# Fitting a helical minibinder to Cas2

The chemical problem at this site is that greasy and polar groups lie side by side. The target, the CRISPR-associated endoribonuclease Cas2, presents strands on which leucines and valines mingle with hydroxyls and charges. A binder has to cover the nonpolar surface while giving partners to the polar groups it takes out of water.

Target sequence: MLILVTYDVRTSSIGGTKRLRKVSKICQNYGQRVQNSVFECIVDSAQFTELKYTLEKTIDVQEDSLRFYRLGENHKNKVTHIGTKESIDIEDPLIF

Starting minibinder: HHHHSEEEEKEALKALKKVLKRMIKKGLISKEDAKKLLRIIKKLGISPVKVIKLAKKYSLRQFKGLVFFMLTAAKKGKEQDIIDFFREQ

The two are predicted to dock like this:
């Protein structure tokens, strides 16, 4: 299956730059970068479960977020979200 | 469920263009990516009202993720995934 992994790590938080580096490195084990904080991964069901678990343990769910978009016909629940759903104002200076 | 007037669609498209312009300024997406997104939305009949509703709920980086989902789906010939996503919104 094709999974697009997107993440938003708050690097201004304590440990944020370390978490960002770890998230990026984990994603590289499963796929290729499309853009900053966006990876394209080709995985089976077991690998997808492992990817979600590993990334969830790496982020801070109070500061960071993950989204997994499933690409392919006949998929239901196209999006899985983990972490903060807080809407960040347009004044967010953090680029990652 | 909601049938949006032509005026609501126009205002939403204007608002979406403003969001995309801000994302370009911040280096989150390119001008080319923004143009491709707008073309995909028009081609697939995706309501700009639905798109801007998500942009207001998401952070700019989360919205960047949605943008690249749509761009990647279109590039891979999986435009039905985009239609299905917005049908569930």
């Amino acid at each position: 299956m094709l999974i697009l992994v997107t993440y938003d790590v708050r690097t201004s938080s304590i440990g944020g730059t370390k978490r960002l580096r770890k998230v990026s490195k984990i994603c590289q084990n499963y796929g290729q970068r499309v853009q900053n904080s966006v990876f394209e991964c080709i995985v089976d069901s077991a690998q997808f479960t492992e990817l979600k678990y590993t990334l969830e343990k790496t982020i801070d769910v109070q500061e960071d977020s993950l989204r997994f978009y499933r690409l392919g016909e006949n998929h239901k629940n196209k999006v899985t979200h983990i972490g903060t759903k807080e809407s960040i104002d347009i004044e967010d200076p953090l680029i990652f | 469920h909601h049938h949006h007037s032509e005026e609501e669609e126009k205002e939403a498209l204007k608002a979406l263009k403003k969001v995309l312009k801000r994302m370009i300024k911040k280096g989150l997406i390119s001008k080319e990516d923004a143009k491709k997104l707008l073309r995909i939305i028009k081609k697939l009949g995706i309501s700009p009202v639905k798109v801007i509703k998500l942009a207001k709920k998401y952070s700019l980086r989360q919205f960047k993720g949605l943008v690249f989902f749509m761009l990647t789906a279109a590039k891979k010939g999986k435009e039905q995934d985009i239609i299905d996503f917005f049908r569930e919104q």

Every structure and binding outcome here comes from computation, and none from a laboratory measurement.

At the start, the binder's helix 4 lies across the target's strands, reaching L4, D8, Q35, E40, R67, Y69 and L71. The loop before that helix meets target D8 and R67, while the loop after it and helix 5 meet target L71, G72, K78 and V79. Each trial alters the running best and is compared with it.

## Helices 4 and 5

Trial 1 changes F to I at position 69. With this change introduced, the predicted affinity of the binder for the target falls sharply. Binder F69, on helix 4, rests against target Y69 and L71. The variant cannot be placed on the target reliably, so its contacts are unknown. A plausible inference is that a shorter, branched side chain cannot cover what the flat ring covers. F69 stays.

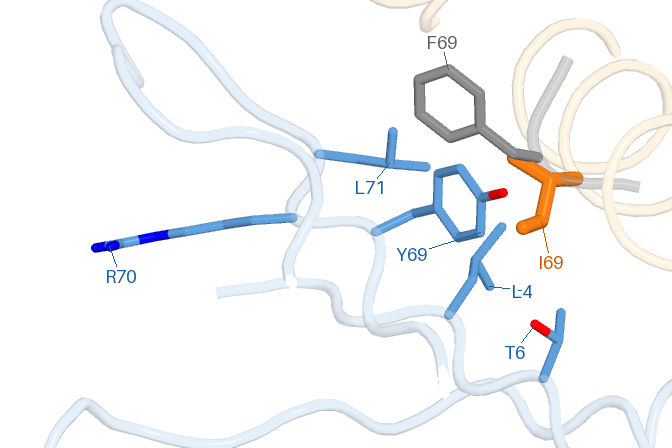
F to I at position 69 near target L4, T6, Y69, R70 and L71, with the old side chain gray, the new one orange and the target's residues blue. These views use one predicted model apiece and draw its polar contacts as dashes; the description keeps to bonds found in a majority of the models.

Trial 2 changes E to Q at position 88, which is predicted to be neutral for binding. Binder E88, on helix 5, only grazes target K76, N77 and K78. The glutamine donates a hydrogen bond to the backbone of target H75, but an exposed bond may be worth little more than the bonds to water it replaces. The change is not kept.

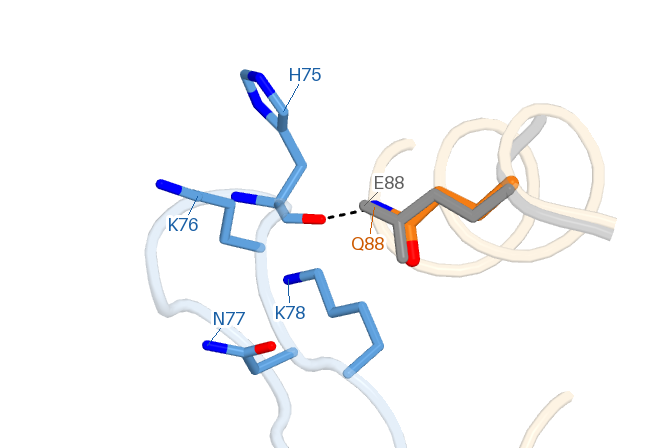
E to Q at position 88, beside target H75, K76, N77 and K78.

## Helix 1 and the loops flanking helix 4

Trial 3 changes V to L at position 19. The modelled interaction between the target and this variant benefits greatly. Binder V19, on helix 1, has no lasting contact, whereas the longer leucine reaches L94 in the target's tail. Elsewhere, binder Q62 gains hydrogen bonds to target T6 and the S65 backbone, binder D84 meets target K78, and binder F68 leaves target V38. These distant shifts suggest that the binder seats differently, which may matter more than the leucine's own contact. The variant becomes the running best.

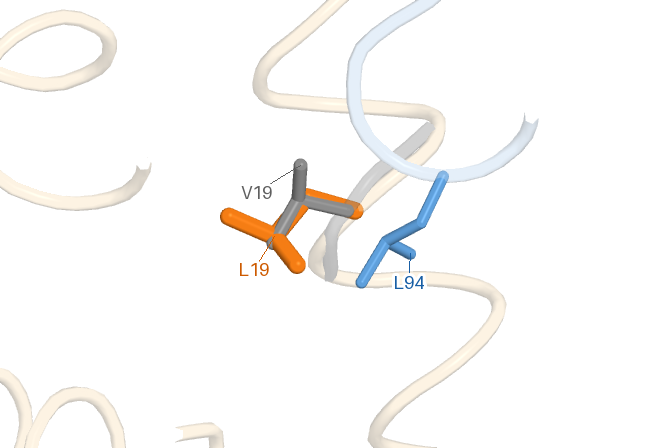
V to L at position 19, with target L94.

Trial 4 changes K to Y at position 78, and the prediction flags it as probably tighter than the running best. Both side chains, in the loop after helix 4, lie against target L71 and G72, and binder D84 loses its contact with target K78. Since position 78 keeps its partners, the gain may reflect a ring covering them better than a flexible, charged chain does. Y78 is carried forward.

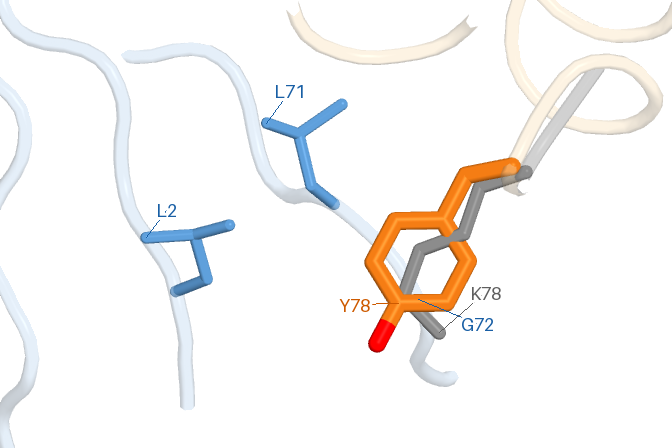
K to Y at position 78, with target L2, L71 and G72.

Trial 5 changes S to G at position 59. Given this change, the model would expect diminished binding. Binder S59, in the loop before helix 4, hydrogen-bonds to target D8. Glycine loses that bond and merely brushes target S87, while binder L19 loses a contact with target I95. A small hydroxyl seems to suit the carboxylate, and glycine may also loosen the loop. S59 stays.

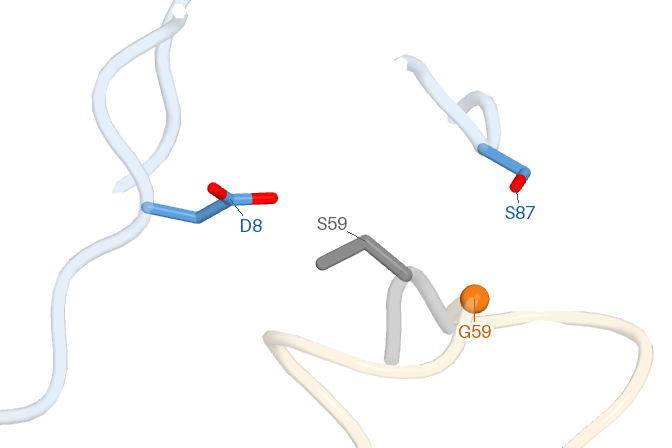
S to G at position 59, with target D8 and S87.

## The face of the strands and the neighbouring loops

Trial 6 changes F to W at position 85. Bearing this substitution, the binder is predicted to bind the target less strongly. On helix 5, either ring sits against target Y69 and V79, so the contacts do not explain the loss. The larger indole may simply fit less comfortably. F85 is retained.

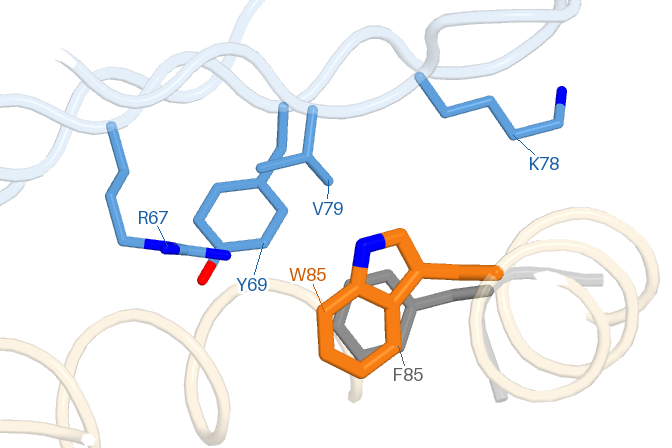
F to W at position 85, among target R67, Y69, K78 and V79.

Trial 7 changes K to R at position 56, and the computed affinity holds steady. Binder K56, on helix 3, leans on target I90 and F96, while arginine only skims target S87 and I88. Binder F85 and E88 gain contacts around target K76 and K78, and binder L19 loses target I95. These exchanges may offset one another, and the change is set aside.

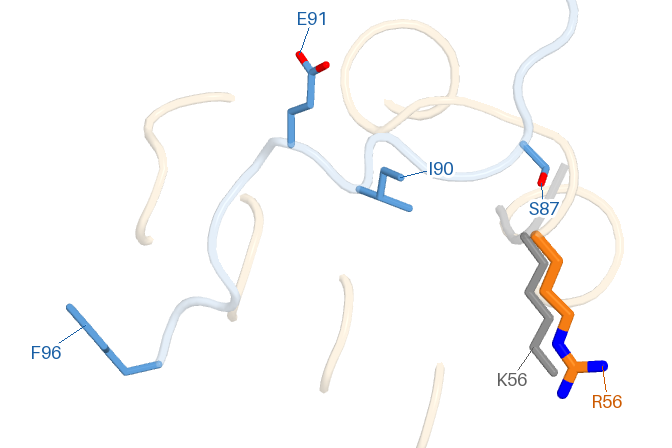
K to R at position 56, near target S87, I90, E91 and F96.

Trial 8 changes G to A at position 65, which is predicted to be strongly unfavorable for binding. Binder G65, on helix 4, lies just within reach of target L4, T6, V38 and Y69. The added methyl presses on target T6. Binder Y78 gains target L2, but binder L19 loses target I95, and binder R22 loses its salt bridge and packing with target D92. Glycine probably lets the helix approach so closely that even a methyl displaces it. G65 stays.

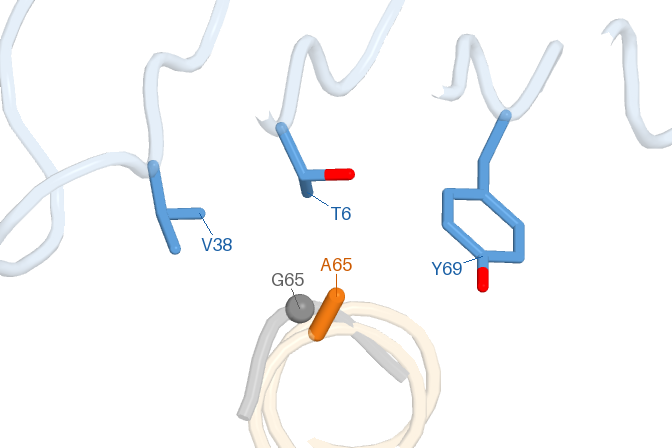
G to A at position 65, facing target T6, V38 and Y69.

Trial 9 revisits E to Q at position 88, now on the updated running best. The predicted interaction with the target is unaffected. Glutamine again replaces glancing contacts with a hydrogen bond to the target's H75 backbone. Binder L19 and R22 lose the same tail contacts as in trial 8, so their loss alone is unlikely to explain that result. E88 remains.

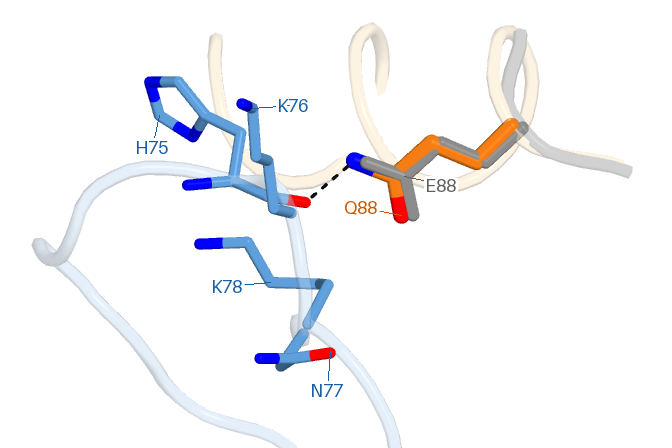
E to Q at position 88, alongside target H75, K76, N77 and K78.

## Helix 4 and its neighbours

Trial 10 combines R to T at position 61, F to E at position 68 and D to P at position 81. The prediction flags this set as probably far looser than the running best. Beforehand, binder R61 forms a salt bridge with target D8, and binder F68 covers target V34 and Q35. Binder D81, on helix 5, touches target L71, hydrogen-bonds to the G72 backbone and pairs with target K78.

The variant has no trustworthy placement. A charge beside valine could be costly, as could a proline that removes the aspartate's bonds and strains a helix, but no single change can be blamed. All are discarded.

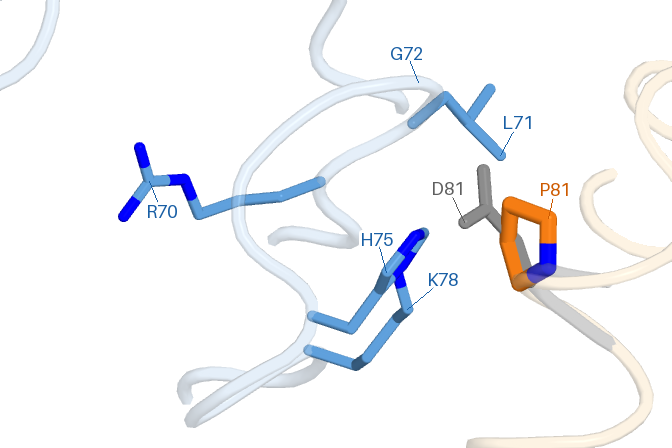
D to P at position 81 near target R70, L71, G72, H75 and K78, with the variant laid onto the earlier design's pose.

Trial 11 changes only D to A at position 81. Here the model would expect diminished binding. Alanine still touches target L71 and K78, but loses the salt bridge and the hydrogen bond to target G72. Binder K76, F85 and E88 gain contacts, while binder L19 and R22 lose some and binder Q62 loses a bond to target T6. The carboxylate appears to supply something that packing cannot, and D81 stays.

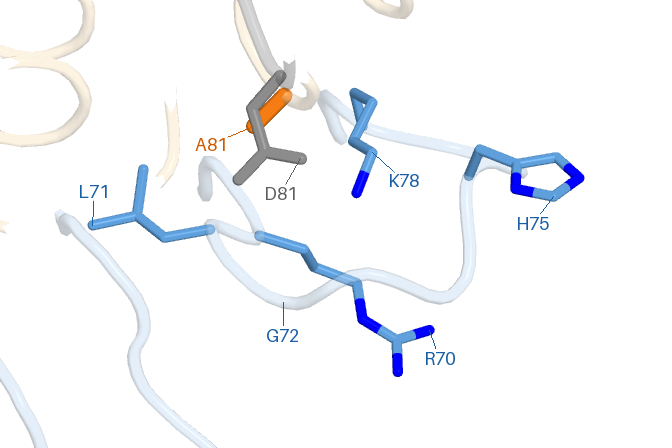
D to A at position 81, with target R70, L71, G72, H75 and K78.

Trial 12 combines Y to L at position 58, R to A at position 61 and F to Y at position 68. Bearing these substitutions, the binder is predicted to bind more strongly. In the loop, binder L58 keeps tyrosine's contact with target R67, and its backbone bonds to the backbone of target I88 instead of to S87. Binder A61 still touches target D8, without the salt bridge. Binder Y68 gives up target V34 but adds a hydrogen bond to Q35, as its hydroxyl allows. Binder F85 also gains target K78.

The credit cannot be divided, although the salt bridge is evidently dispensable in this combination. All three changes enter the running best.

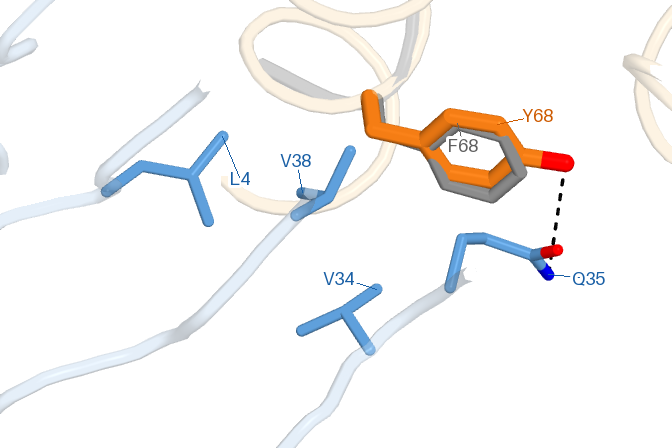
F to Y at position 68, with target L4, V34, Q35 and V38.

## Helices 1, 3 and 5

Trial 13 combines E to K at position 7, A to G at position 12 and K to R at position 56. With these introduced, the predicted affinity holds steady. Binder positions 7 and 12, on helix 1, stay clear of the target. Binder R56 keeps lysine's contact with target I90 and adds a backbone hydrogen bond to target S87, while binder F85 loses target K78. So modest a rearrangement fits the outcome, and nothing is kept.

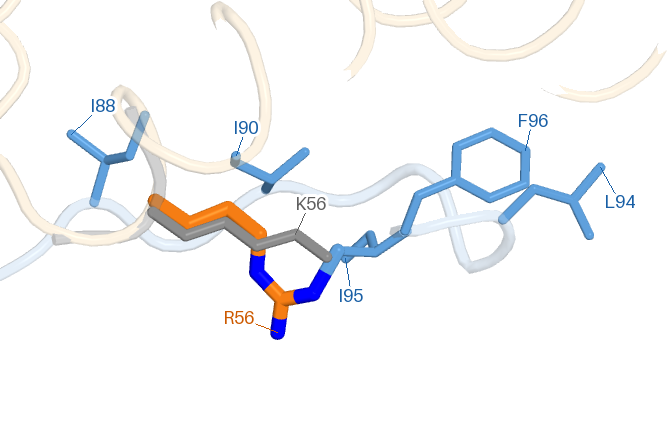
K to R at position 56, near target I88, I90, L94, I95 and F96.

Trial 14 combines E to V at position 11, L to E at position 19 and I to L at position 52. Together they are computed to be neutral for binding. Binder positions 11 and 52 make no stable contact before or after. Binder L19 by now touches target I88, and glutamate loses this contact. Unless the other changes compensate, direct packing by L19 matters little at this stage, a reason for caution in interpreting trial 3. The running best is unchanged.

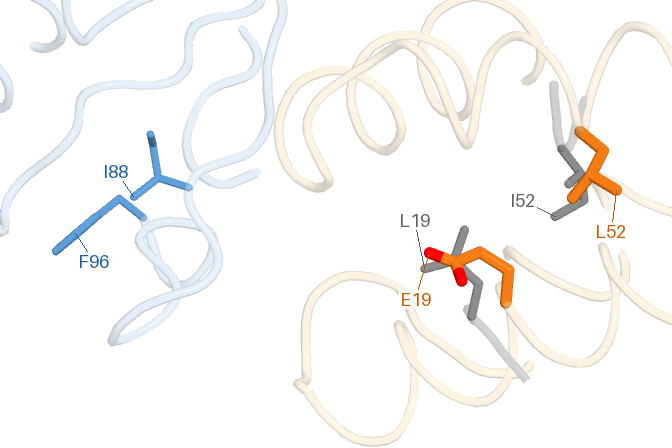
L to E at position 19 and I to L at position 52, with target I88 and F96.

Trial 15 changes K to R at position 56 alone. The modelled interaction is unaffected. Lysine's contact with target I90 gives way to faint contacts with target S87 and I88. This edge of the interface seems to accept either long, basic side chain, and K56 stays.

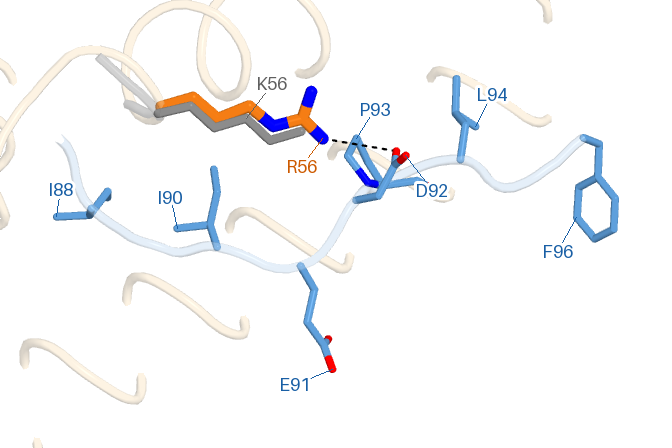
K to R at position 56, beside target I88, I90, E91, D92, P93, L94 and F96.

Trial 16 changes F to Y at position 85, flagged in the prediction as probably indistinguishable from the running best. Binder F85 touches target Y69, K78 and V79. Tyrosine keeps only V79 but hydrogen-bonds to target R67, and binder L19 picks up target L94. The new bond may roughly repay the lost packing. The change is not adopted.

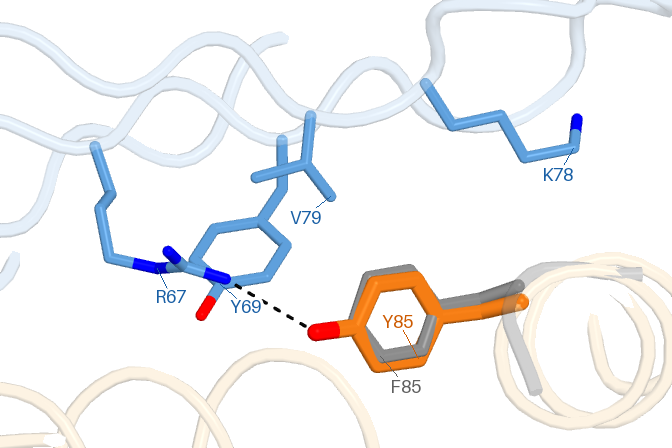
F to Y at position 85, among target R67, Y69, K78 and V79.

Trial 17 changes E to A at position 11. Given this change, the model would expect unaltered binding. Neither side chain on helix 1 holds a contact with the target, which probably explains the indifference, though binder D81 gains some packing against target G72. E11 stays.

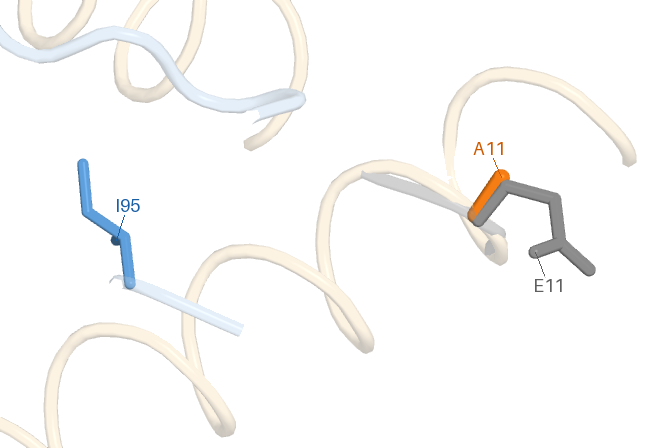
E to A at position 11, with target I95.

## The loop facing target D8

Trial 18 combines E to M at position 8, S to K at position 59 and F to Y at position 85. Bearing these, the binder is predicted to bind less strongly. Binder position 8 stays off the target, and binder Y85 touches only target V79. Binder S59 bonds to target D8 and, backbone to backbone, to target E86. Lysine instead forms a salt bridge with D8 and leans on target S87. Binder L58 loses target R67, and binder Q62 loses its hydrogen bonds to target T6.

Since Y85 alone is predicted to be neutral, suspicion falls on lysine disturbing the loop, although it is not tested alone. The set is dropped.

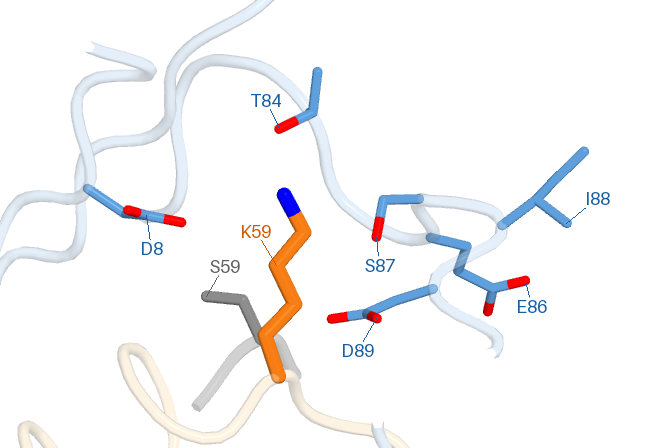
S to K at position 59, with target D8, T84, E86, S87, I88 and D89.

Trial 19 combines V to F at position 49, I to V at position 52 and S to Y at position 59. With these introduced, the predicted affinity falls steeply. On helix 3, binder position 49 remains out of contact, while V52 newly touches target F96. Binder Y59 trades serine's bonds to target D8 and E86 for one to target S87. Again binder L58 loses target R67 and binder Q62 loses its bonds to target T6. The repeated pattern suggests that bulk at position 59 unseats its neighbours, though the helix 3 changes may contribute. None is kept.

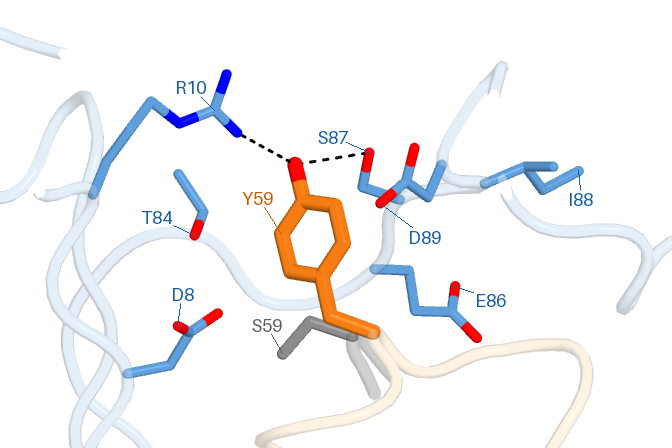
S to Y at position 59, with target D8, R10, T84, E86, S87, I88 and D89.

## What this target wants from a binder

The overall best is the design from trial 12, which carries L19, L58, A61, Y68 and Y78. Its modelled interface is confident, and its predicted binding is far better than that of the start.

Final sequence: HHHHSEEEEKEALKALKKLLKRMIKKGLISKEDAKKLLRIIKKLGISPVKVIKLAKKLSLAQFKGLVYFMLTAAKKGYEQDIIDFFREQ

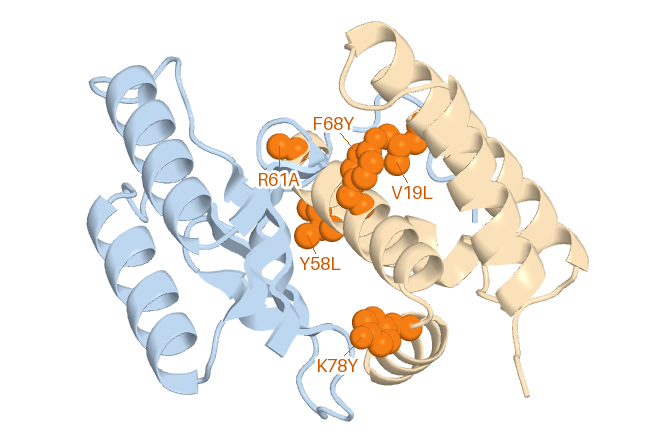
The whole final complex, with the target pale blue, the binder pale orange and side chains that differ from the start as orange spheres.

The predictions favor a helix 4 that lies close to the strands, with glycine at binder position 65 and phenylalanine at 69 against target Y69 and L71. They favor tyrosine at binder position 78 over target L2, L71 and G72, and phenylalanine or tyrosine at 85 against target V79. Leucine is preferred to valine at binder position 19, perhaps for indirect reasons.

Among polar contacts, they favor a small hydroxyl at binder position 59 for target D8, and aspartate at 81 for target G72 and K78. Binder Q62, bonded to target T6 and S65, and binder K76, paired with target E40, also belong to the interface, but neither is varied. Binder L58, A61 and Y68 are supported only as a group. Binder positions 11, 56 and 88 tolerate the substitutions tried.

The predictions argue against alanine at binder position 65, isoleucine at 69, tryptophan at 85 and removal of the carboxylate at 81. At position 59 they disfavor glycine and, less certainly, long or bulky side chains.